Target: ribosomal protein eL8/eL30/eS12/Gadd45 domain-containing protein, from Scleractinia (the stony corals): MTQETIENETDEFCRENMGDMVHRLKIRWALQEVLNQAQINGHLVCGVHDAANELAVDLDTIGLCVLVENPRADAGIQVHCRLIEAYCWECAIPVIKVNNSCKLSEMTKHHMMLREPLHCVLVKNLSSDVESVSTLLQFARHSPAPLLKIT

Starting binder, an antibody Fv given as its heavy chain (H:) and light chain (L:): VH: EVQLQQSGPGLVKPSQTLSLTCAISGDSISSLKYAWNWIRQSPSRGLEWLGRTYKRSSWKNDYAVSVKSRITINPDTSKNQFSLQLNSVTPEDTAVYYCARQPLSGYNLGLQNDFDVWGQGTMVTVSS VL: QAVVTQPASVSGSPGQSITISCTGTSSDISRYNFVSWYQQHPGKAPKLIIYENSYRASGISYRFSGSKSGNTASLTISGLQAEDEANYYCSSGGSSISFGGGTKVTVL

Predicted starting complex, target first:
């Protein structure tokens, strides 16, 4: 491989990675904004059991599901999360996955209660008039694995 | 491989009811992932969304304000079809009528305007 | 009440790039709403080519690209070909679905 070829491949790689990083930061800020507003308005459903119940009784108001992808979580938690994900897929509810339960608890202010890890959050009554909502829905629909790193 | 096949009469007299049917193959009308729409096209009005039907916890309908008093869209789950009925037609209802599938995204249907599968179209003339 | 407007016609020579605009009127909401683009050949149903401002529908050539900035969406056709001669419609979501008046593309 020539010096010129190596340099060209490196430049393209850096340009693509910077663009992707900026895009993912935009999505992360959109998630924080949506969760903040939902928390303020009382539109969050936190926890796998409460989420499963809400999906069964009030489906028409649910606009977004946020799940923690953690392969080391308790087997019961993993089963519930997989069932919630499958049900959301059947119902055309967008799903976004995050990699950090403690950070998700912070973003929803859930951590101030019992410090229990948060593995699932439903967001109800989303407004289409908010650019952050459009950004999240687009990410959920078009990413092959809609996983956000939140540190 | 989803296809929409339209049927219905192409000539309707003024003051009567326009009735069209759209048959769905390759998908279920009861799918929670899609809405089923009627759209028409005329030289004077261009493309005009008329309304839709879709299944959530129950069957839902949304209708355009311009036709809301005259329109009914009904699913027929046993035949995997949906219908359009437009009452009290006038010559201004003369158009090519299309059925179309629309992906859903949770509660916020207002963001979606991507009609990804269309029927072949039915020319409907309203004339004496 | 009409939400979006398009030019009546645009023309170009084979191999050129052309751009069709779709501009929201007065209020409004098209800034936050998704825009889709449709191609329609004579006697045929409209065909979805771009959705959610910039995503190509399945099977659509990379020569078609969409963008949106503020209150204006744009469809660009690069490497113009004879089969691109058609009418093109934008649509905007929001509280109601509306379509532009259409743009006739002529390939010279």
């Amino acid at each position: 491989m020539t010096q010129e070829t190596i340099e060209n491949e490196t430049d393209e790689f850096c340009r693509e990675n910077m663009g992707d990083m900026v895009h993912r930061l935009k999505i992360r800020w959109a998630l924080q904004e949506v969760l903040n507003q939902a928390q303020i308005n009382g539109h969050l459903v936190c926890g796998v059991h409460d989420a499963a119940n809400e999906l069964a009784v009030d489906l028409d108001t649910i606009g977004l599901c946020v799940l923690v992808e953690n392969p080391r979580a308790d087997a019961g938690i993993q089963v519930h999360c997989r069932l919630i994900e499958a049900y959301c897929w059947e119902c055309a509810i967008p799903v976004i996955k995050v990699n950090n339960s403690c950070k998700l608890s912070e973003m929803t202010k859930h951590h101030m209660m019992l410090r229990e890890p948060l593995h699932c959050v439903l967001v109800k009554n989303l407004s289409s008039d908010v650019e952050s909502v459009s950004t999240l829905l687009q990410f959920a629909r078009h990413s092959p694995a809609p996983l956000l790193k939140i540190t | 491989e989803v296809q929409l096949q339209q049927s219905g009469p192409g000539l309707v007299k003024p003051s009567q009811t326009l009735s069209l049917t759209c048959a769905i193959s390759g998908d279920s009308i009861s799918s929670l992932k899609y809405a089923w729409n009627w759209i028409r096209q005329s030289p004077s009005r261009g493309l005009e969304w008329l309304g839709r039907t879709y299944k959530r916890s129950s069957w839902k309908n949304d209708y355009a304000v311009s036709v809301k008093s005259r329109i009914t869209i009904n699913p027929d789950t046993s035949k995997n079809q949906f219908s359009l009925q437009l009452n009290s037609v006038t010559p201004e209802d003369t158009a090519v009528y299309y059925c179309a599938r629309q992906p859903l995204s949770g509660y916020n249907l207002g963001l979606q305007n991507d009609f990804d599968v269309w029927g072949q179209g039915t020319m409907v003339t309203v004339s004496s | 009440q009409a939400v979006v407007t398009q030019p009546a016609s645009v023309s170009g020579s084979p191999g050129q790039s052309i751009t069709i605009s779709c501009t929201g009127t007065s209020s409004d909401i098209s800034r936050y709403n998704f825009v889709s683009w449709y191609q329609q050949h004579p006697g045929k149903a409209p065909k979805l080519i771009i959705y959610e401002n910039s995503y190509r529908a399945s099977g659509i050539s990379y020569r078609f690209s969409g963008s949106k900035s503020g209150n204006t969406a744009s469809l660009t056709i690069s490497g113009l070909q004879a089969e691109d001669e058609a009418n093109y419609y934008c649509s905007s979501g929001g509280s109601s679905i509306s379509f532009g008046g259409g743009t006739k593309v002529t390939v010279l």

Everything below, structures and changes in binding alike, is computed; no measurement stands behind any of it.

For this binder, Y to H at position L:55 is predicted to hinder binding badly. Counting sequentially along each chain, L:Y55 sits in CDR-L2, where its ring packs against target Q138 and H142, two residues on one helix. The replacement histidine has no confidently modelled placement, so its new contacts can't be read. Histidine is smaller and more polar than tyrosine, and it probably covers this patch less well. The parent sequence keeps its tyrosine.

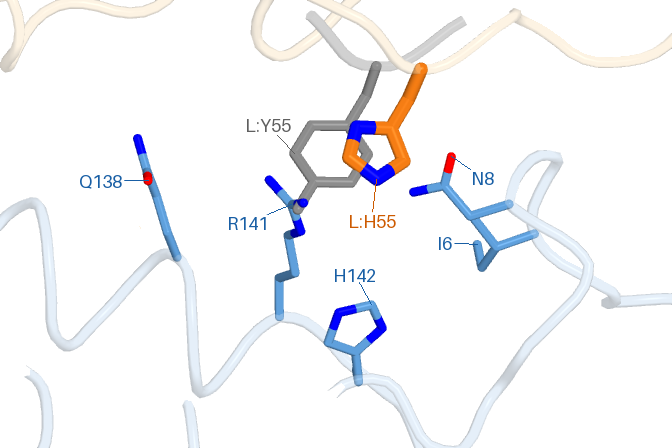
L:Y55H, with the old side chain in gray, the new one in orange and the target's residues in blue, including Q138, R141 and H142. Only one of the repeated predictions is pictured each time, with dashes for its possible hydrogen bonds; the text counts only contacts that most of the models share.

Given Y to N at the same position, L:55, the model would expect binding that is severely diminished. The starting point is again tyrosine packed on target Q138 and H142, and again the new side chain has no reliable placement. Asparagine has no ring at all and is shorter and more polar, so the likely cost is the same: lost packing on the helix. The parent sequence is still the starting binder.

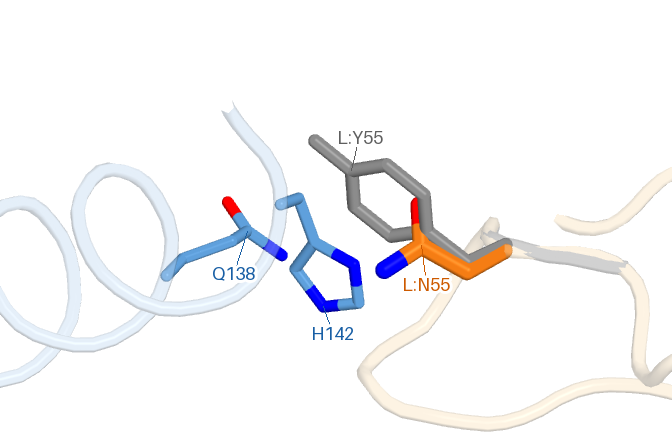
L:Y55N, laid onto the pose of the earlier design, beside target Q138 and H142.

Modeling suggests that, upon Q to L at position H:112, the binder gains affinity for the target, by a plain margin. This residue is in CDR-H3. The glutamine hydrogen-bonds to target R141; the leucine gives up that bond and packs against the same arginine instead. A plausible reading is that a nonpolar side chain suits this spot better than a polar one, while R141 still has acidic partners in H:D114 and L:E52. The mutation is carried forward, and the parent sequence now has H:L112.

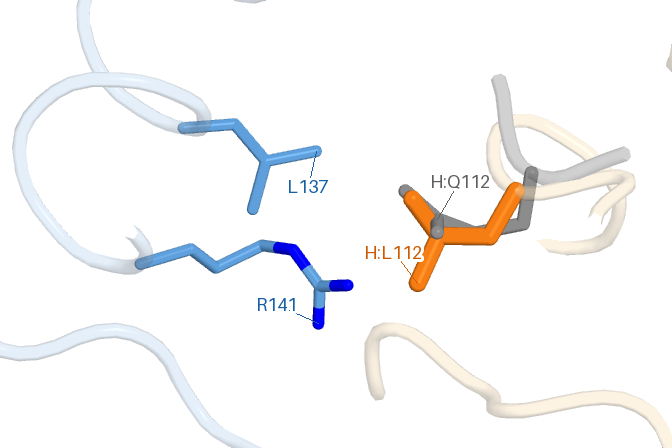
H:Q112L beside target L137 and R141.

In the event of Y to I at position H:107 together with N to S at position L:33, affinity for the target will probably decrease. In CDR-H3, H:Y107 packs on target L126, and the isoleucine keeps that contact and adds L137. In CDR-L1, L:N33 only grazes target D129, and the serine makes no steady contact. On paper little is lost, so the contacts don't explain the drop, and the pair can't be separated. The parent sequence is unchanged.

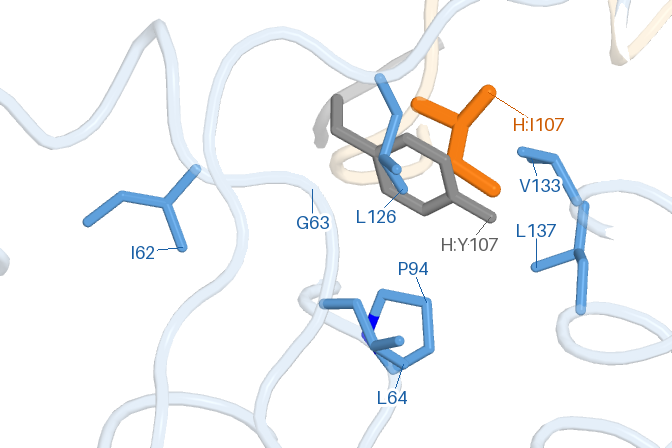
H:Y107I among target residues I62, P94, L126 and L137.

If L to I at position H:32 and L to Y at position H:111 were made together, binding of this binder to the target would probably be heavily compromised. H:L32, in CDR-H1, packs on target C91; H:L111, in CDR-H3, packs on L137. Neither replacement has a trustworthy modelled position, so it isn't clear what takes the place of those contacts. Tyrosine is bulkier and more polar than leucine, which may sit badly against L137, but the design doesn't show how much of the loss belongs to either mutation. Both leucines stay in the parent sequence.

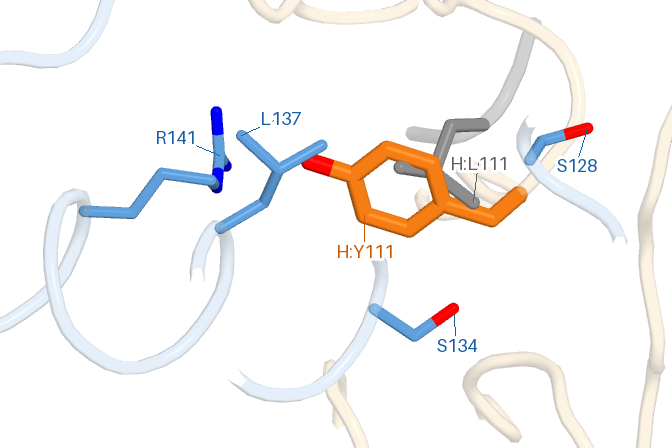
H:L111Y near target S128, S134, L137 and R141.

For this binder, S to G at position H:57 combined with Y to K at position H:107 is predicted to hinder binding severely. H:S57, in CDR-H2, holds target D60 twice, through its backbone and through its side chain. With glycine there, no steady contact with the target remains. At H:107, the lysine leaves L126 and packs on D60 instead. Glycine has no side chain to offer a hydrogen bond, which may account for part of the damage, though the two mutations are not isolated here. The parent sequence keeps H:S57 and H:Y107.

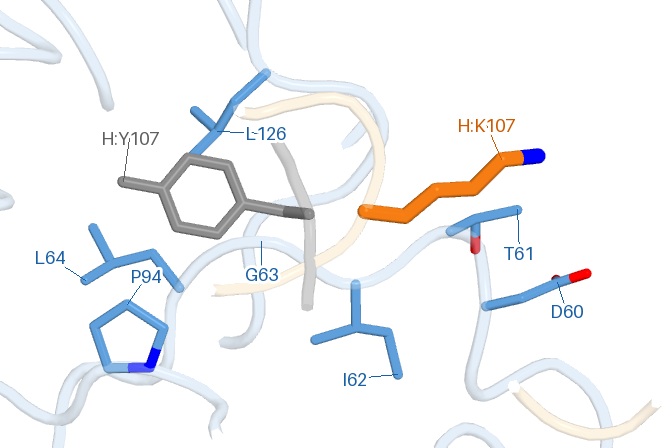
H:Y107K near target D60, I62, G63 and L126.

Given E to Q at position L:52, the model would expect binding that is diminished. This CDR-L2 glutamate does several jobs: its backbone hydrogen-bonds to target Q138, while its side chain forms a salt bridge with R141 and a hydrogen bond to H142. Glutamine keeps the backbone bond and packs on Q138 and R141, but the salt bridge and the H142 bond are gone, as is the packing of neighboring L:Y51 on H142. New heavy-chain contacts, a backbone hydrogen bond from H:L104 to R141 and packing of H:N108 on L126, evidently don't make up for it. The two side chains are nearly the same size, so the missing negative charge is the likeliest reason. The glutamate stays in the parent sequence.

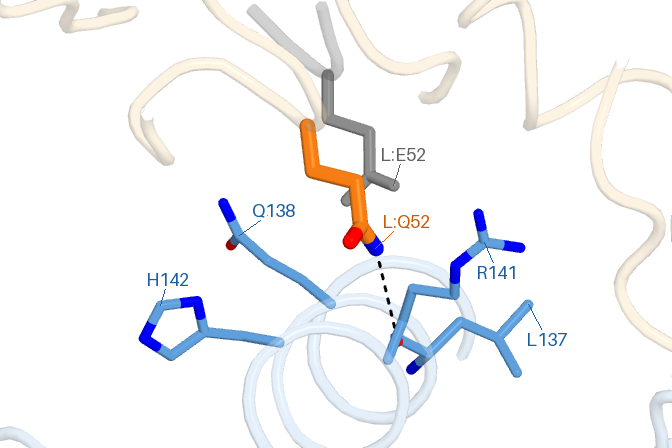
L:E52Q facing target Q138, R141 and H142.

Modeling suggests that, upon L to M at position H:32, the binder gains affinity for the target, again by a plain margin. Leucine and methionine both pack on target C91, so the listed contacts don't show where the gain comes from. Methionine is longer and unbranched, and it may simply settle more easily against this surface. The parent sequence now carries H:M32 along with H:L112.

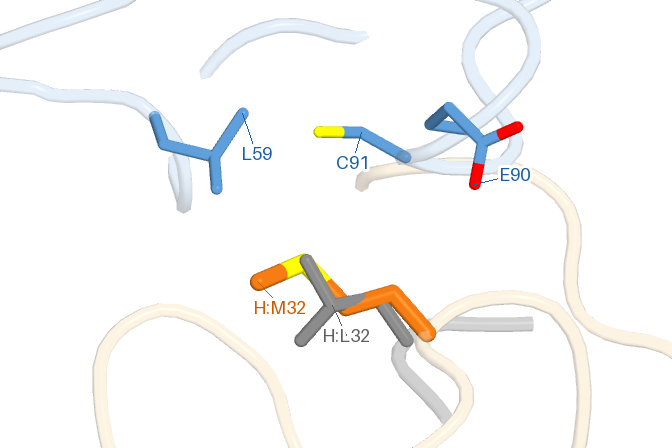
H:L32M beside target L59, E90 and C91.

In the event of M to W at position H:32 together with Y to L at position L:32, affinity for the target will probably decrease sharply. The tryptophan still packs on target C91 and reaches L59 as well, but nearby H:K33 loses its packing on E90. On the light chain, L:Y32 in CDR-L1 packs on V130 and E131, and the leucine has no steady contact with the target. The tryptophan's bulk may be disturbing its neighbor, and the light chain has lost a foothold; either could matter, and the design can't say which matters more. The parent sequence keeps H:M32 and L:Y32.

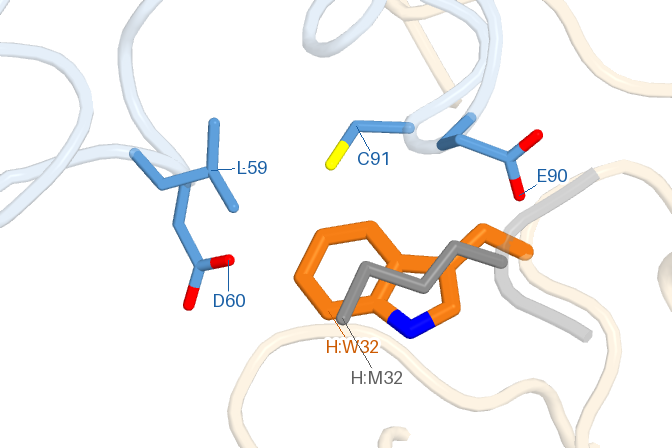
H:M32W among target L59, D60, E90 and C91.

If Y to T at position L:32 and E to N at position L:52 were made together, binding of this binder to the target would probably be compromised. The threonine packs on target D129 and forms a backbone hydrogen bond to S134, in place of the tyrosine's packing on V130 and E131. The asparagine keeps only the backbone bond to Q138: the salt bridge with R141, the hydrogen bond to H142 and the packing on both are gone, and L:Y51 again comes away from H142. Loss of the acid at L:52 is a reasonable suspect, since glutamine there also fares worse, but the threonine may contribute. The parent sequence is unchanged.

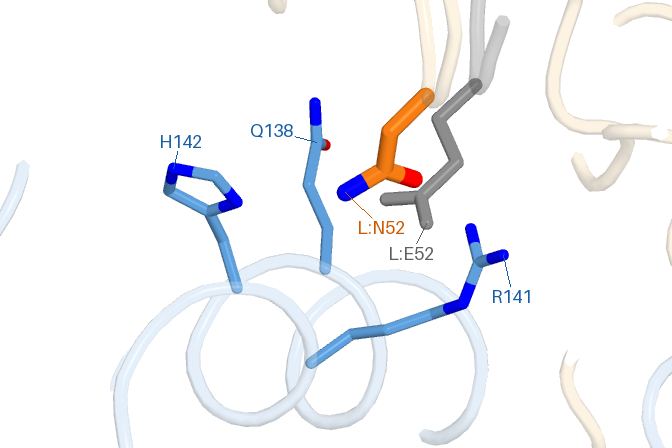
L:E52N facing target Q138, R141 and H142.

For this binder, G to L at position H:106 is predicted to hinder binding severely. This CDR-H3 glycine pairs with target A92, backbone to backbone. The leucine packs on G63, P94 and L137, yet that pairing disappears. The probable reason is size: a side chain where there was none seems to push the loop out of its close approach to A92, and the extra greasy contact doesn't repay the loss. Glycine stays in the parent sequence.

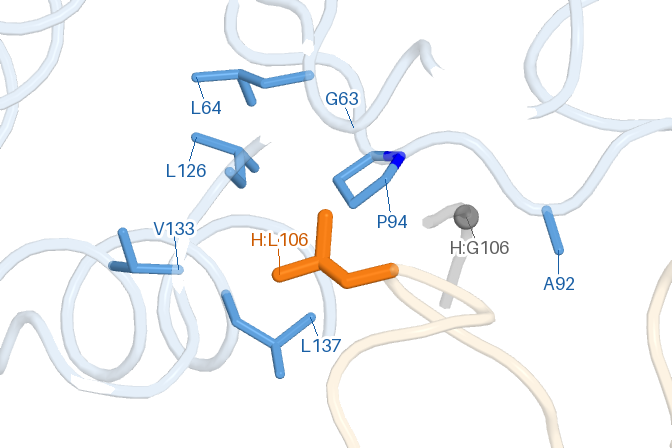
H:G106L among target G63, A92, P94 and L137.

Given K to R at position H:33 together with L to F at position H:112, the model would expect binding that is improved, by a plain margin. In CDR-H1, the lysine packs on target W89 and E90; the arginine packs on W89 and its side chain hydrogen-bonds to that residue's backbone. In CDR-H3, the phenylalanine keeps the packing on R141 and extends it to L137, as a larger nonpolar ring plausibly would. Elsewhere, H:Y107 gains packing on I62 and a side-chain hydrogen bond to the backbone of L126, and L:Y32 gains a backbone hydrogen bond to S134. The credit can't be divided between the two mutations. Both are carried forward, so the parent sequence now has H:M32, H:R33 and H:F112.

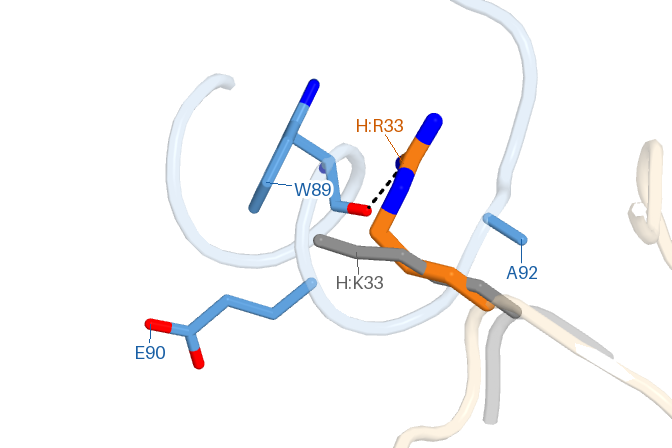
H:K33R beside target W89, E90 and A92.

Modeling suggests that, upon N to D at position H:108, the binder retains its affinity for the target. In the parent sequence this CDR-H3 asparagine makes only slight contact with target L126, S127 and S128, and the aspartate makes none that lasts. With so little resting on the side chain, there is probably little to lose. The asparagine stays.

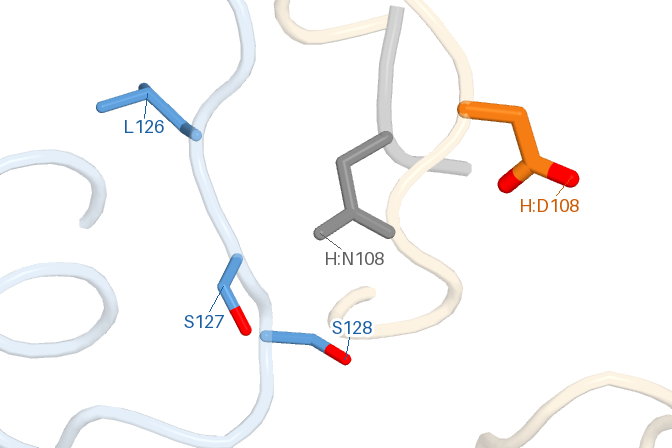
H:N108D near target L126, S127 and S128.

In the event of Y to K at position H:107, this time alone, affinity for the target will probably stay put. That is surprising from the contacts. The tyrosine packs on target D60, T61, I62, G63 and N125 and hydrogen-bonds to the backbone of L126, while the lysine only skims D60, I62 and N125. The contacts don't explain why so much can go at no predicted cost. The result does hint that H:S57G did most of the harm when it was paired with this same mutation, although the parent sequence was different then. Tyrosine is retained.

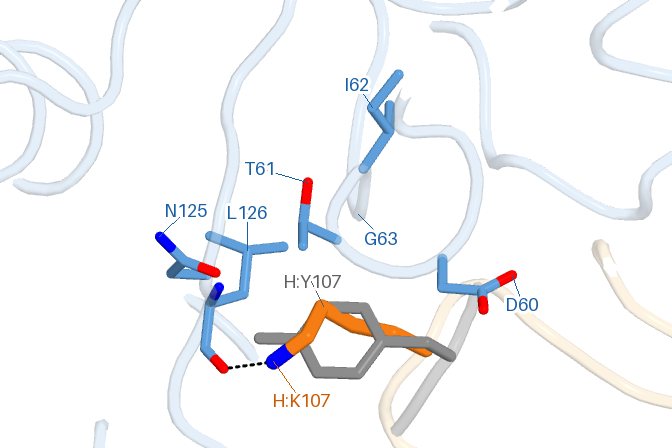
H:Y107K among target D60, I62, G63, N125 and L126.

If Y to F at position H:107 and Y to Q at position L:32 were made together, binding of this binder to the target would probably be untouched. The phenylalanine loses the hydrogen bond to L126 but packs on target L59, D60, I62 and I93. The glutamine keeps packing on D129 and gives up V130, E131 and the backbone bond to S134. Either both changes are tolerated or one offsets the other; the design can't tell these apart. The parent sequence keeps both tyrosines.

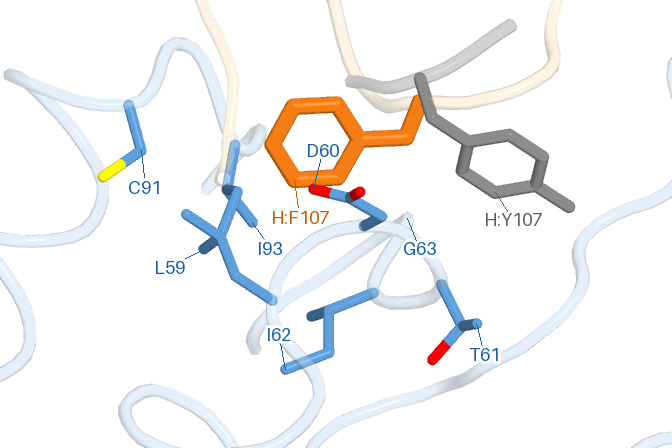
H:Y107F among target L59, D60, I62 and I93.

The best design overall is therefore the parent sequence with H:L32M, H:K33R and H:Q112F, predicted to bind far better than the starting binder: VH: EVQLQQSGPGLVKPSQTLSLTCAISGDSISSMRYAWNWIRQSPSRGLEWLGRTYKRSSWKNDYAVSVKSRITINPDTSKNQFSLQLNSVTPEDTAVYYCARQPLSGYNLGLFNDFDVWGQGTMVTVSS VL: QAVVTQPASVSGSPGQSITISCTGTSSDISRYNFVSWYQQHPGKAPKLIIYENSYRASGISYRFSGSKSGNTASLTISGLQAEDEANYYCSSGGSSISFGGGTKVTVL

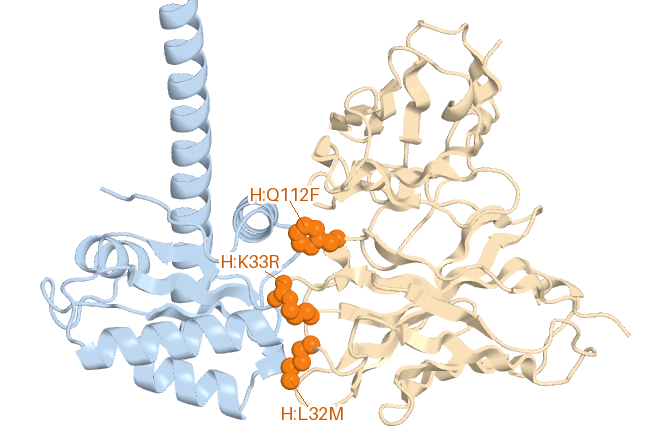
The whole final complex, with the target in pale blue, the binder in pale orange and the side chains that differ from the start as orange spheres.

What the predictions favor for this target is a binder that meets its helix at Q138, R141 and H142 with an acid and an aromatic ring. Keep glutamate at L:52, because the neutral glutamine is worse on its own, and keep tyrosine at L:55, where both smaller polar replacements fail badly. At H:112, next to R141 and L137, choose a nonpolar side chain: leucine beats glutamine, and phenylalanine does well, though it was tried only alongside H:K33R. Around C91, a flexible, medium-sized nonpolar side chain at H:32 looks best. Methionine beats leucine, while isoleucine and tryptophan appear only in poor pairs. Arginine at H:33 is promising beside W89, with the same doubt about shared credit.

Leave H:106 as glycine, so that the loop can pair with A92. Keep serine at H:57 to hold D60, bearing in mind that its loss was never tested alone. The modelled salt bridges from H:K60 to D60 and from H:D114 to R141 fit the target's charges and are worth preserving, though neither was varied. H:107 and H:108 look like the freer positions: lysine at the first and aspartate at the second change little, although isoleucine at H:107 did poorly in a pair. L:32 remains unsettled, since every change there came with another. Above all, avoid removing the acid at L:52, shrinking the ring at L:55 or adding bulk at H:106, and don't count on extra contacts alone to improve binding.